Substitutions in an antibody Fv against a bacterial DUF1778 domain-containing protein

The starting design is an antibody Fv, a paired heavy and light variable domain, with no reliably predicted position on its target, a bacterial DUF1778 domain-containing protein. All structures and binding effects described here are computed, not measured.

Target sequence: MSYREQKKFLEELRKQEFRMSPKDGDVFKMFVKRDKDEEEFDTVSFAKLKELYDKYITNRPKPTAEELFRKFTGNK

Starting design: VH: QVQLQESGPGLVKPSQTLSLTCSFSGFLTSRYSMRIGWIRQPSGKGLEWLAHISRSDDKSYNPSLKSRLTISKDTSKNQVSLKITSVTAADTAVYFCAHLRGFTGYFDYWGQGTLVTVSS VL: DIQMTQSTSSLSASVGDRVTITCRASQSIDNNLNWYQQKPGKAVKLLIYYTKYLHSGVPSRFSGSGSGTDYTLTISSLQQEDFATYFCQQGDSSPLTFGQGTKLEIK

Predicted starting complex, target first:
């Protein structure tokens, strides 16, 4: 289990926190607290973190043309 | 190699404050971090979670006892303390400290326990 | 609060027996069910976490299964050192709660 991967997943997920459901947001906040305590997650905790990462990072829908347009013009 | 040891007063009179200390060692790195809980077991009865505290001072209390409980830590001494105010005979139990891990949690390493008797 | 119920308070068995201990939660706990072993005068030991994962140093004769509200601990071939009290505990939500225990006694 890589503590480096744990840190990477949390850092990328933080950028997506605003998209999370209330339930997923509460789970994410619990992970952030445990990481702030410098806890290396056990196998089950890491699997749940990866599940959250896959949902909001790996499997994130591609931006639409309108979303890309707002990004390029600063209207995101 | 994680080790936890409770120390307590043995005997406490009703209405007094019960103070407990958990000394711990063997956490290999900061990543096997201090998240310590207290559990008690009255004689011949089940286990009751009381409270836990993290390295970052995040605290949780059993709501049924919250008004009487105070958990604190001294990280420089590798110690966690629990105070229970206004004790009665119902507080007579073996008190354990244990290391908490996982989501909400499971207790992977426990101390041997210390008996506290509340008696006149 | 989630109530944990172990319907059997005491079991009698012999060395070599297969033993199953059950635990029921008052609501779904999403496999966040842990098993502990306690012997008189000794520290409690974690056996199994998250329904089926063996804690470090726990013999492979111990196994766990279940889902939703219903969970089991199985000892495939009982050894002399396995006579003890076994507790389940849910880790799904606060307050953390334990079953009342099942005492496994020599027959």
């Amino acid at each position: 289990m890589s503590y480096r991967e744990q840190k990477k997943f949390l850092e990328e997920l933080r950028k997506q926190e605003f998209r999370m459901s209330p339930k997923d947001g509460d789970v994410f906040k619990m992970f952030v607290k445990r990481d702030k305590d410098e806890e290396e997650f056990d196998t089950v905790s890491f699997a749940k973190l990866k599940e959250l990462y896959d949902k909001y990072i790996t499997n994130r829908p591609k931006p639409t043309a309108e979303e890309l347009f707002r990004k390029f013009t600063g209207n995101k | 190699q994680v080790q936890l040891q409770e120390s307590g007063p043995g005997l406490v009179k009703p209405s007094q404050t019960l103070s407990l200390t958990c000394s711990f060692s063997g956490f290999l790195t900061s990543r096997y971090s201090m998240r310590i809980g207290w559990i008690r077991q009255p004689s011949g009865k089940g286990l009751e979670w009381l409270a836990h505290i993290s390295r970052s001072d995040d605290k949780s209390y059993n709501p049924s006892l919250k008004s009487r409980l105070t958990i604190s830590k001294d990280t420089s001494k590798n110690q966690v303390s629990l105070k229970i105010t206004s004790v009665t005979a119902a507080d007579t139990a073996v008190y354990f400290c244990a290391h908490l891990r996982g989501f909400t949690g499971y207790f992977d390493y426990w101390g041997q326990g210390t008996l506290v008797t509340v008696s006149s | 609060d989630i109530q944990m119920t172990q319907s059997t308070s005491s079991l009698s068995a012999s060395v070599g027996d297969r033993v199953t201990i059950t635990c029921r939660a008052s609501q779904s706990i999403d496999n966040n069910l842990n098993w502990y072993q306690q012997k008189p005068g000794k520290a409690v030991k974690l056996l199994i976490y998250y329904t089926k994962y063996l804690h470090s140093g726990v013999p492979s004769r111990f196994s766990g299964s279940g889902s939703g509200t219903d969970y089991t601990l199985t000892i495939s071939s009982l050894q002399q050192e396995d006579f003890a009290t076994y507790f389940c505990q849910q880790g799904d939500s606060s307050p953390l709660t334990f079953g009342q225990g099942t005492k496994l006694e020599i027959k």

Binder residues carry the prefix H: for the heavy chain or L: for the light chain, and residues without a prefix belong to the target. Numbering runs sequentially along each chain and follows no antibody scheme. Each trial is built on and compared with the current lead, the best design up to that point.

Trial 1. H:T104Y/L:Y53N is evaluated for its effect on binding, and the predicted call is neutral. The substitutions add an aromatic ring to CDR-H3 and remove one from CDR-L2. The Fv has no dependable placement before or after, so contacts cannot explain the result. The starting design remains the current lead.

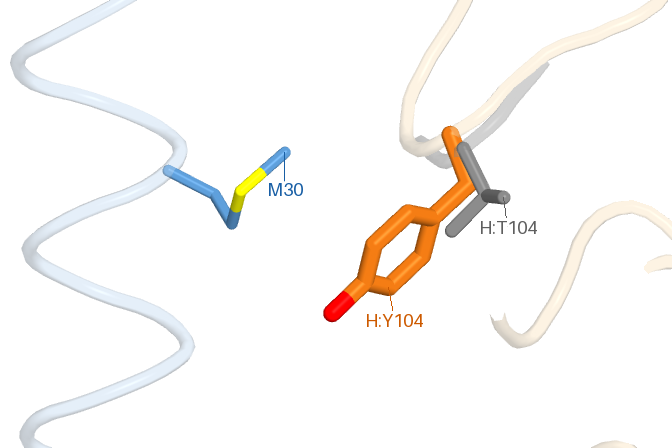
Close-up of H:T104Y with target Met30, showing the old side chain in gray, the new one in orange and the target in blue. In every panel, a dashed line is a polar contact in that particular model; the text counts only contacts that most of the models share.

Trial 2. As for H:R31F/H:F103E, the binder is predicted to end up binding worse. CDR-H1 trades a positive charge for a ring, while CDR-H3 trades a ring for a negative charge. The binding position is still unresolved, and the loss cannot be assigned to either change. Neither is kept.

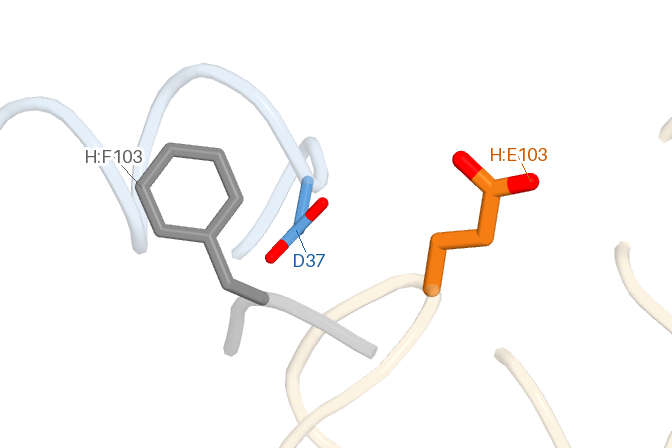
H:F103E with target Asp37, the old binder laid onto the new pose.

Trial 3. Under the H:S30M/L:Y50V variant, interaction with the target is expected to be disfavoured. A small polar residue in CDR-H1 becomes a longer hydrophobic one, and a CDR-L2 tyrosine shrinks to valine. Again there is no trustworthy interface from which to read a cause, and the pair is dropped.

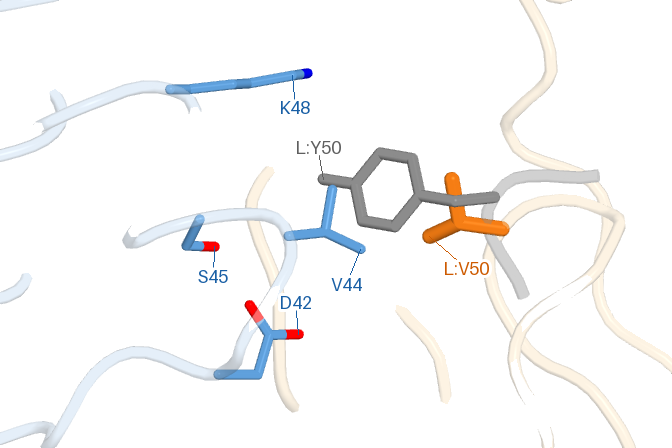
L:Y50V with target Asp42, Val44, Ser45 and Lys48.

Trial 4. The binder is changed by L:Y53N alone, and what follows for modelled binding is no net effect. The new CDR-L2 asparagine grazes target Val44. A small polar amide has little to offer a hydrophobic side chain, which may be why the contact brings no gain. The starting design stays.

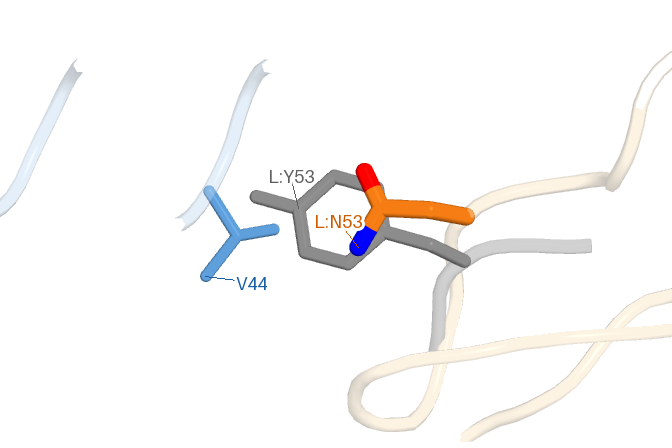
L:Y53N with target Val44.

Trial 5. The H:S30R/H:S33R variant is predicted to engage the target more strongly than the current lead does. With arginines replacing two CDR-H1 serines, the previously unplaced Fv takes up a defined position. H:Arg30 lies against target Tyr3 and Glu40, and its backbone hydrogen-bonds to the backbone of Glu40. H:Arg33 rests on Glu38 and Glu39, forms a salt bridge with Glu38, and hydrogen-bonds to the backbone of Asp37 and Glu38. These target residues include four consecutive acids, running from a helix into a loop. Arginine plausibly suits them because it has the reach, positive charge and multiple hydrogen-bond donors that serine lacks. The trial does not separate the two substitutions, and both are carried forward.

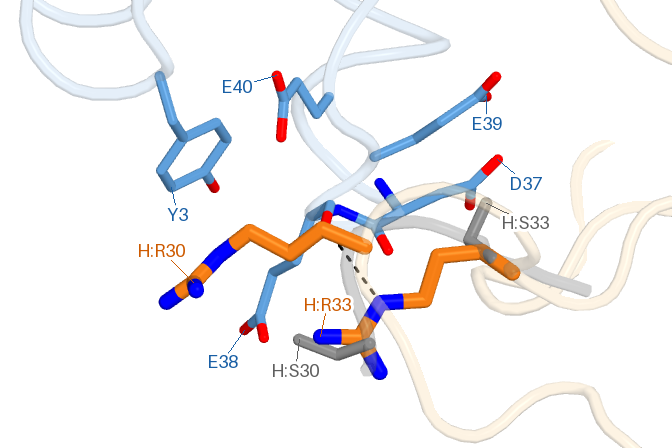
H:S30R/H:S33R with target Tyr3, Asp37, Glu38, Glu39 and Glu40.

Trial 6. L:D92R is assessed for its effect on binding, and the computed call is unfavourable. In the current lead, L:Asp92 in CDR-L3 has no persistent contact with the target, yet reversing its charge leaves the Fv without a reliable placement. No lost contact at this position accounts for that, although a longer-range electrostatic effect is possible. The aspartate stays.

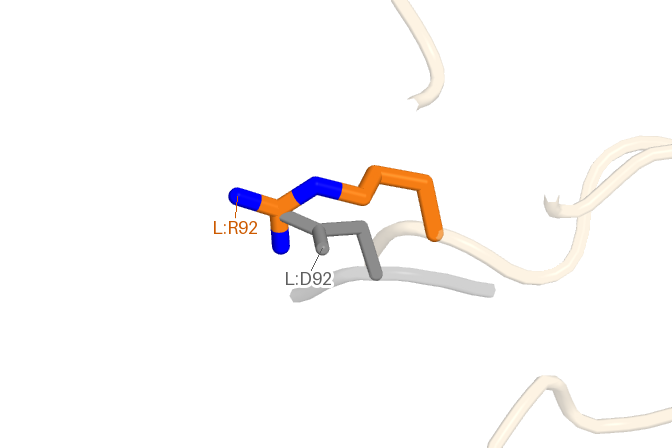
L:D92R, with no target residue near enough to be drawn.

Trial 7. With H:R30Y/L:Y53F, the binder ends up with worse predicted binding. Beforehand, H:Arg30 meets target Tyr3 and Glu40, and L:Tyr53 leans on Val44; afterwards, the position of the Fv is uncertain. Removing a positive charge beside the acidic loop is a reasonable explanation, but the missing hydroxyl in CDR-L2 could also matter. Both substitutions are discarded.

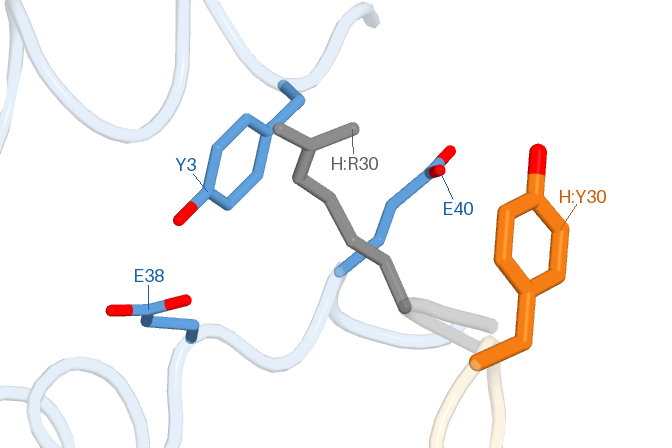
H:R30Y with target Tyr3, Glu38 and Glu40, the variant laid onto the earlier design's pose.

Trial 8. Under H:R31K/H:Y106R, interaction with the target is predicted to be favoured. In CDR-H1, the salt bridge from H:Arg31 to target Glu40 gives way to a glancing lysine contact. In CDR-H3, the hydrogen bond from H:Tyr106 to Asp42 becomes a salt bridge from H:Arg106, pairing another target acid with a positive charge. Elsewhere, H:Phe103 settles against Ser45 and gains a backbone hydrogen bond to it, and L:Asp92 gains a salt bridge with Lys23. The contacts suggest that these gains outweigh the loss at Glu40, though neither substitution is tested alone. The variant becomes the current lead.

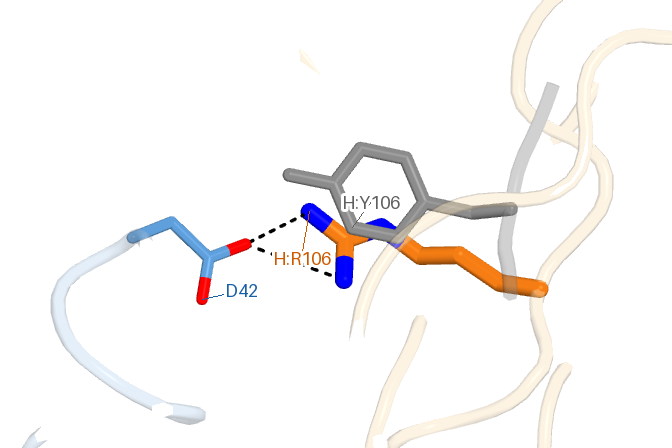
H:Y106R with target Asp42.

Trial 9. The binder is changed by H:R55K/L:D92Y, and the predicted consequence is impaired binding. H:Arg55 in CDR-H2 hydrogen-bonds to the backbone of target Asp37 and forms a salt bridge with Glu38. Lysine stays against Asp37 but makes neither bond, which suggests that the forked guanidinium group matters here as well as the charge. L:Tyr92 only brushes Lys23, where the aspartate made a salt bridge. A new hydrogen bond from L:Tyr50 to Lys48 apparently fails to compensate, and the pair is not kept.

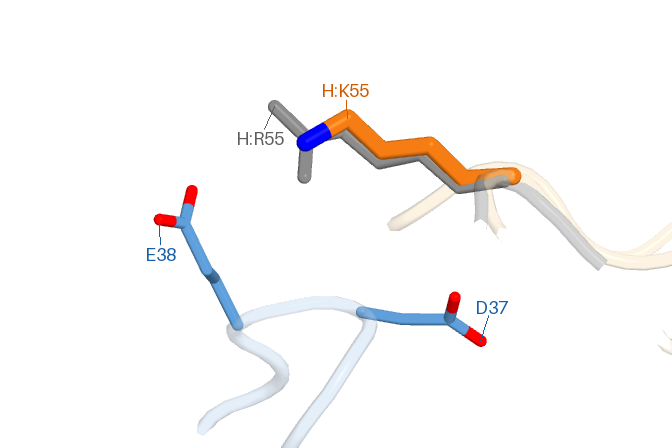
H:R55K with target Asp37 and Glu38.

Trial 10. The L:Y50M/L:D92E variant is modelled as engaging the target less strongly than the current lead does. Methionine preserves the tyrosine's contact with target Val44. Glutamate preserves the aspartate's charge but is one carbon longer, and the salt bridge with Lys23 fades to a marginal contact. H:Arg55, though unchanged, also loses its hydrogen bond to the Asp37 backbone. Modest light-chain changes may therefore disturb the fit across the interface, and neither is carried forward.

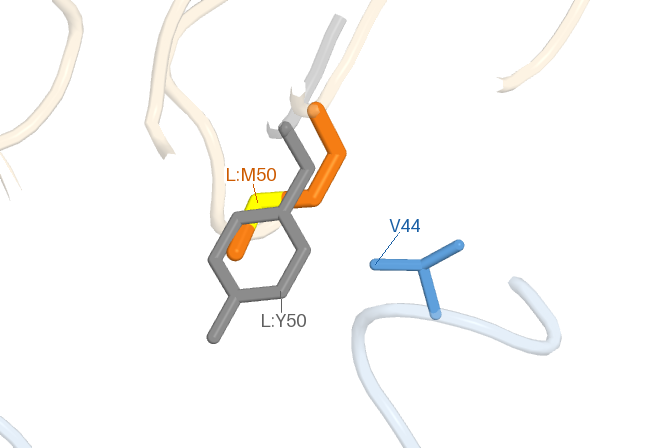
L:Y50M with target Val44.

Trial 11. L:S94T is evaluated, and the predicted effect on binding is neutral. Neither serine nor threonine at this CDR-L3 position keeps up any contact with the target, so the added methyl group probably has nothing to act on. The current lead is unchanged.

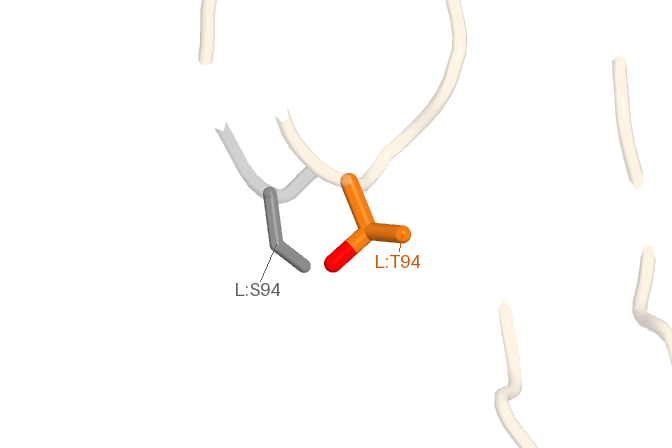
L:S94T, with no target residue close enough to be drawn.

Trial 12. As for H:R55Y, the binder is expected to end up binding worse. Tyrosine still lies against target Asp37, but the hydrogen bond to that residue's backbone and the salt bridge with Glu38 are gone. H:Arg33 also loses its hydrogen bond to the Glu38 backbone. This single substitution isolates the position, and together with the lysine variant it suggests that bulk against Asp37 cannot replace arginine's polar bonds. H:Arg55 is retained.

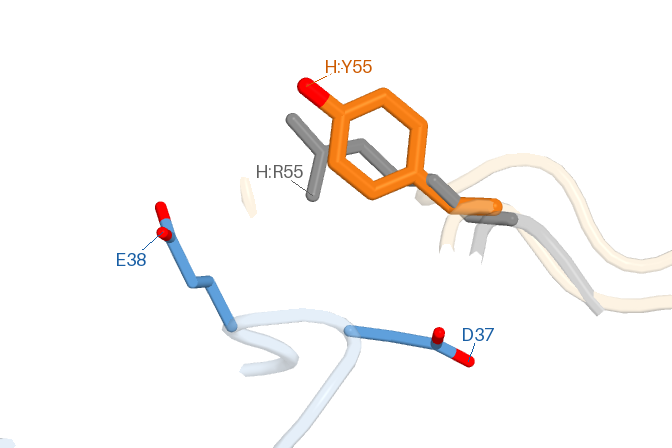
H:R55Y with target Asp37 and Glu38.

Trial 13. Under the H:G102K/H:R106N variant, the computed interaction with the target is disfavoured. H:Gly102 only skims target Arg34, Glu39 and Ser45, whereas lysine presses against Met30 and Arg34 and makes a backbone hydrogen bond to Arg34. Further along CDR-H3, the short, neutral H:Asn106 loses the salt bridge with Asp42 and finds no lasting partner. The cost may come from that lost bridge, from placing lysine beside the positive Arg34, or from both. The pair is dropped.

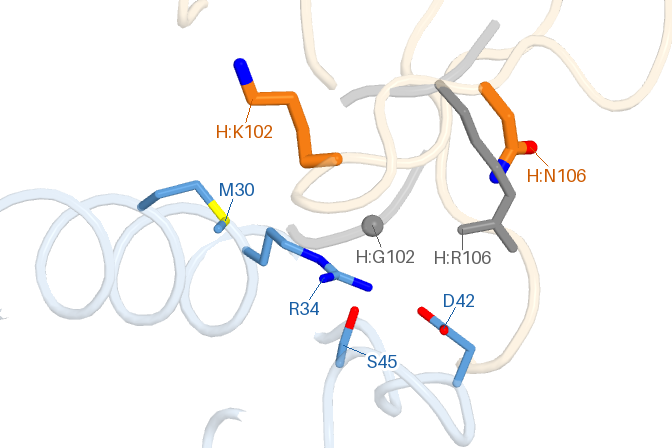
H:G102K/H:R106N with target Met30, Arg34, Asp42 and Ser45.

Trial 14. The binder is changed by H:S56D/H:L100I, and what follows is a large predicted impairment of binding. In the current lead, H:Ser56 in CDR-H2 sits against target Lys36 and hydrogen-bonds to Asp37 through both backbone and side chain, while H:Leu100 in CDR-H3 just reaches Arg34. The variant can no longer be placed with confidence. Replacing a hydroxyl with a carboxylate beside Asp37 would remove a donor and bring like charges together. That is a likely cause, although the branching of isoleucine could also alter CDR-H3. Neither substitution is kept.

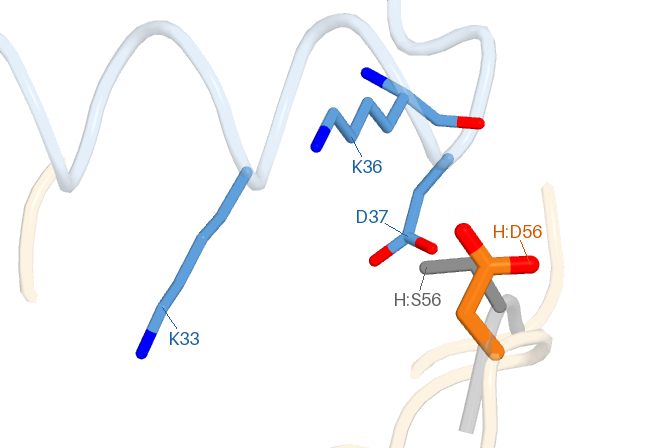
H:S56D with target Lys33, Lys36 and Asp37.

Trial 15. The H:R33S variant is predicted to engage the target far less strongly than the current lead does. Restoring the original serine removes the side chain that spans target Asp37 to Glu39, bonds to the backbone there and pairs with Glu38. The Fv loses its defined position even though H:Arg30 and H:Arg106 remain. This points to H:Arg33 as an anchor in its own right, and it stays.

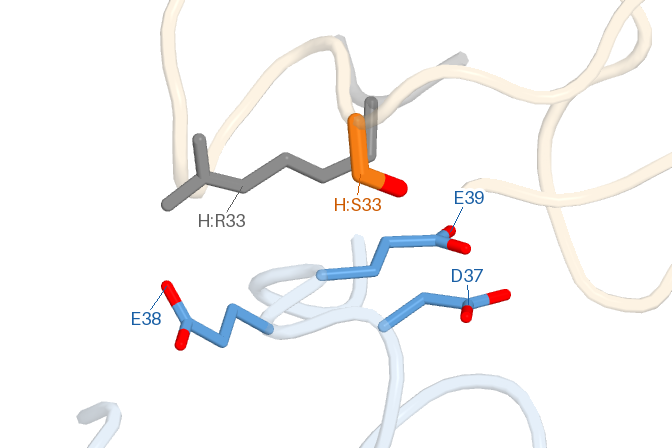
H:R33S with target Asp37, Glu38 and Glu39.

Trial 16. H:G105Q is evaluated for its effect on binding, and the predicted call is strongly favourable. The CDR-H3 glycine has no consistent target contact, and glutamine makes only a faint one with target Met30. Elsewhere, H:Ser56 gains close contact with Asp37. These small changes do not explain so large a gain. Replacing a flexible glycine may steady the loop, but that is conjecture. The variant becomes the current lead.

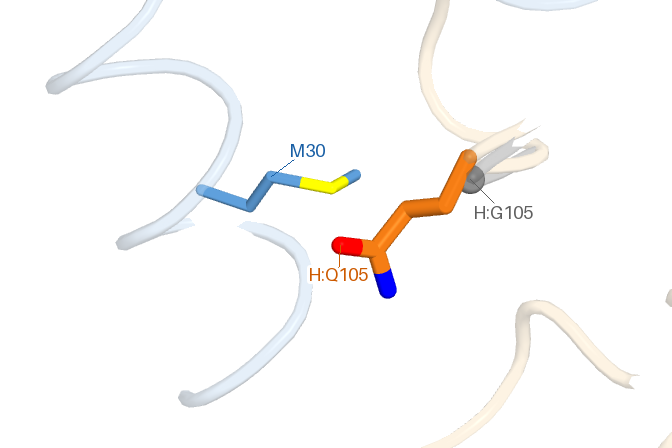
H:G105Q with target Met30.

Trial 17. As for L:S94T, now made on the new lead, the binder is predicted to bind about as well as before. As in trial 11, neither side chain has a stable partner on the target, and the serine is kept.

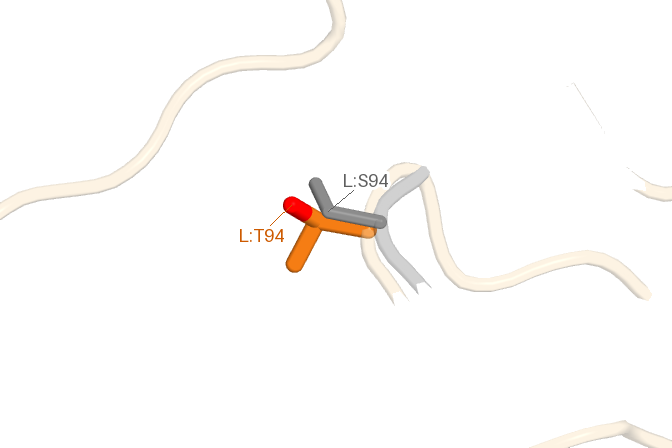
L:S94T, with no target residue within drawing range.

The best design overall is the one from trial 16, which carries H:S30R/H:R31K/H:S33R/H:G105Q/H:Y106R and an unchanged light chain. Its predicted binding is far better than that of the starting design, and its interface is modelled with moderate confidence.

Final design: VH: QVQLQESGPGLVKPSQTLSLTCSFSGFLTRKYRMRIGWIRQPSGKGLEWLAHISRSDDKSYNPSLKSRLTISKDTSKNQVSLKITSVTAADTAVYFCAHLRGFTQRFDYWGQGTLVTVSS VL: DIQMTQSTSSLSASVGDRVTITCRASQSIDNNLNWYQQKPGKAVKLLIYYTKYLHSGVPSRFSGSGSGTDYTLTISSLQQEDFATYFCQQGDSSPLTFGQGTKLEIK

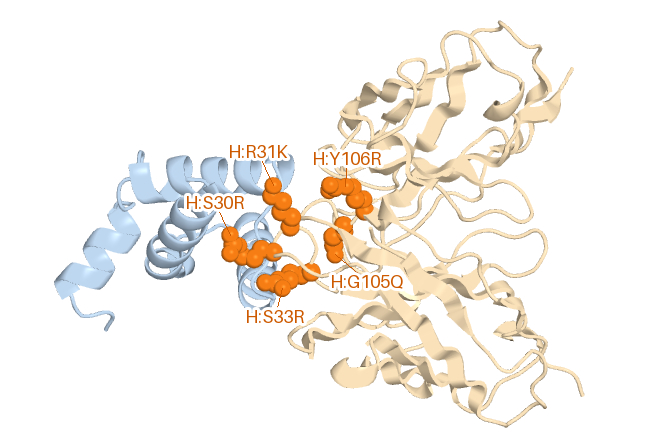
The whole final complex, with the target in pale blue, the binder in pale orange and the side chains that differ from the start as orange spheres.

Above all, the predictions favour arginines facing the target's acidic stretch from Asp37 to Asp42. H:Arg33 and H:Arg55 have the clearest support, since replacing either alone weakens predicted binding. Each combines a salt bridge to Glu38 with hydrogen bonding to the target backbone. Around them, H:Arg30 pairs with Glu40, H:Arg101 and H:Arg106 with Asp42, and H:Arg35 with Asp37, despite lying near the like-charged Arg34. The small hydroxyl side chains of H:Ser54 and H:Ser56 add hydrogen bonds to Asp37.

Beyond that stretch, the modelled interface calls for different chemistry. Aspartates face the target's lysines, H:Asp58 at Lys33 and L:Asp92 at Lys23. Aromatic rings cover the helical surface, with H:Phe103 among Met30, Phe31, Val44, Ser45 and Lys48, and L:Tyr50 and L:Tyr53 against Val44. H:Gln105 is strongly preferred to glycine, for reasons the contacts leave open. The roles of H:Arg35, H:Ser54, H:Asp58 and H:Arg101 rest on the modelled structure alone, as no trial changes them.

The predictions argue against giving up the arginines at H:33 and H:55. Less directly, because the evidence comes from paired substitutions, they also disfavour lysine at H:55, an acid at H:56, and neutral residues at H:30 or H:106. Positive charge is not favoured everywhere: arginine at L:92 lowers predicted binding, as does the variant that puts lysine at H:102, beside Arg34. The favoured binder places its positive charges where they can reach the target's acids and backbone carbonyls.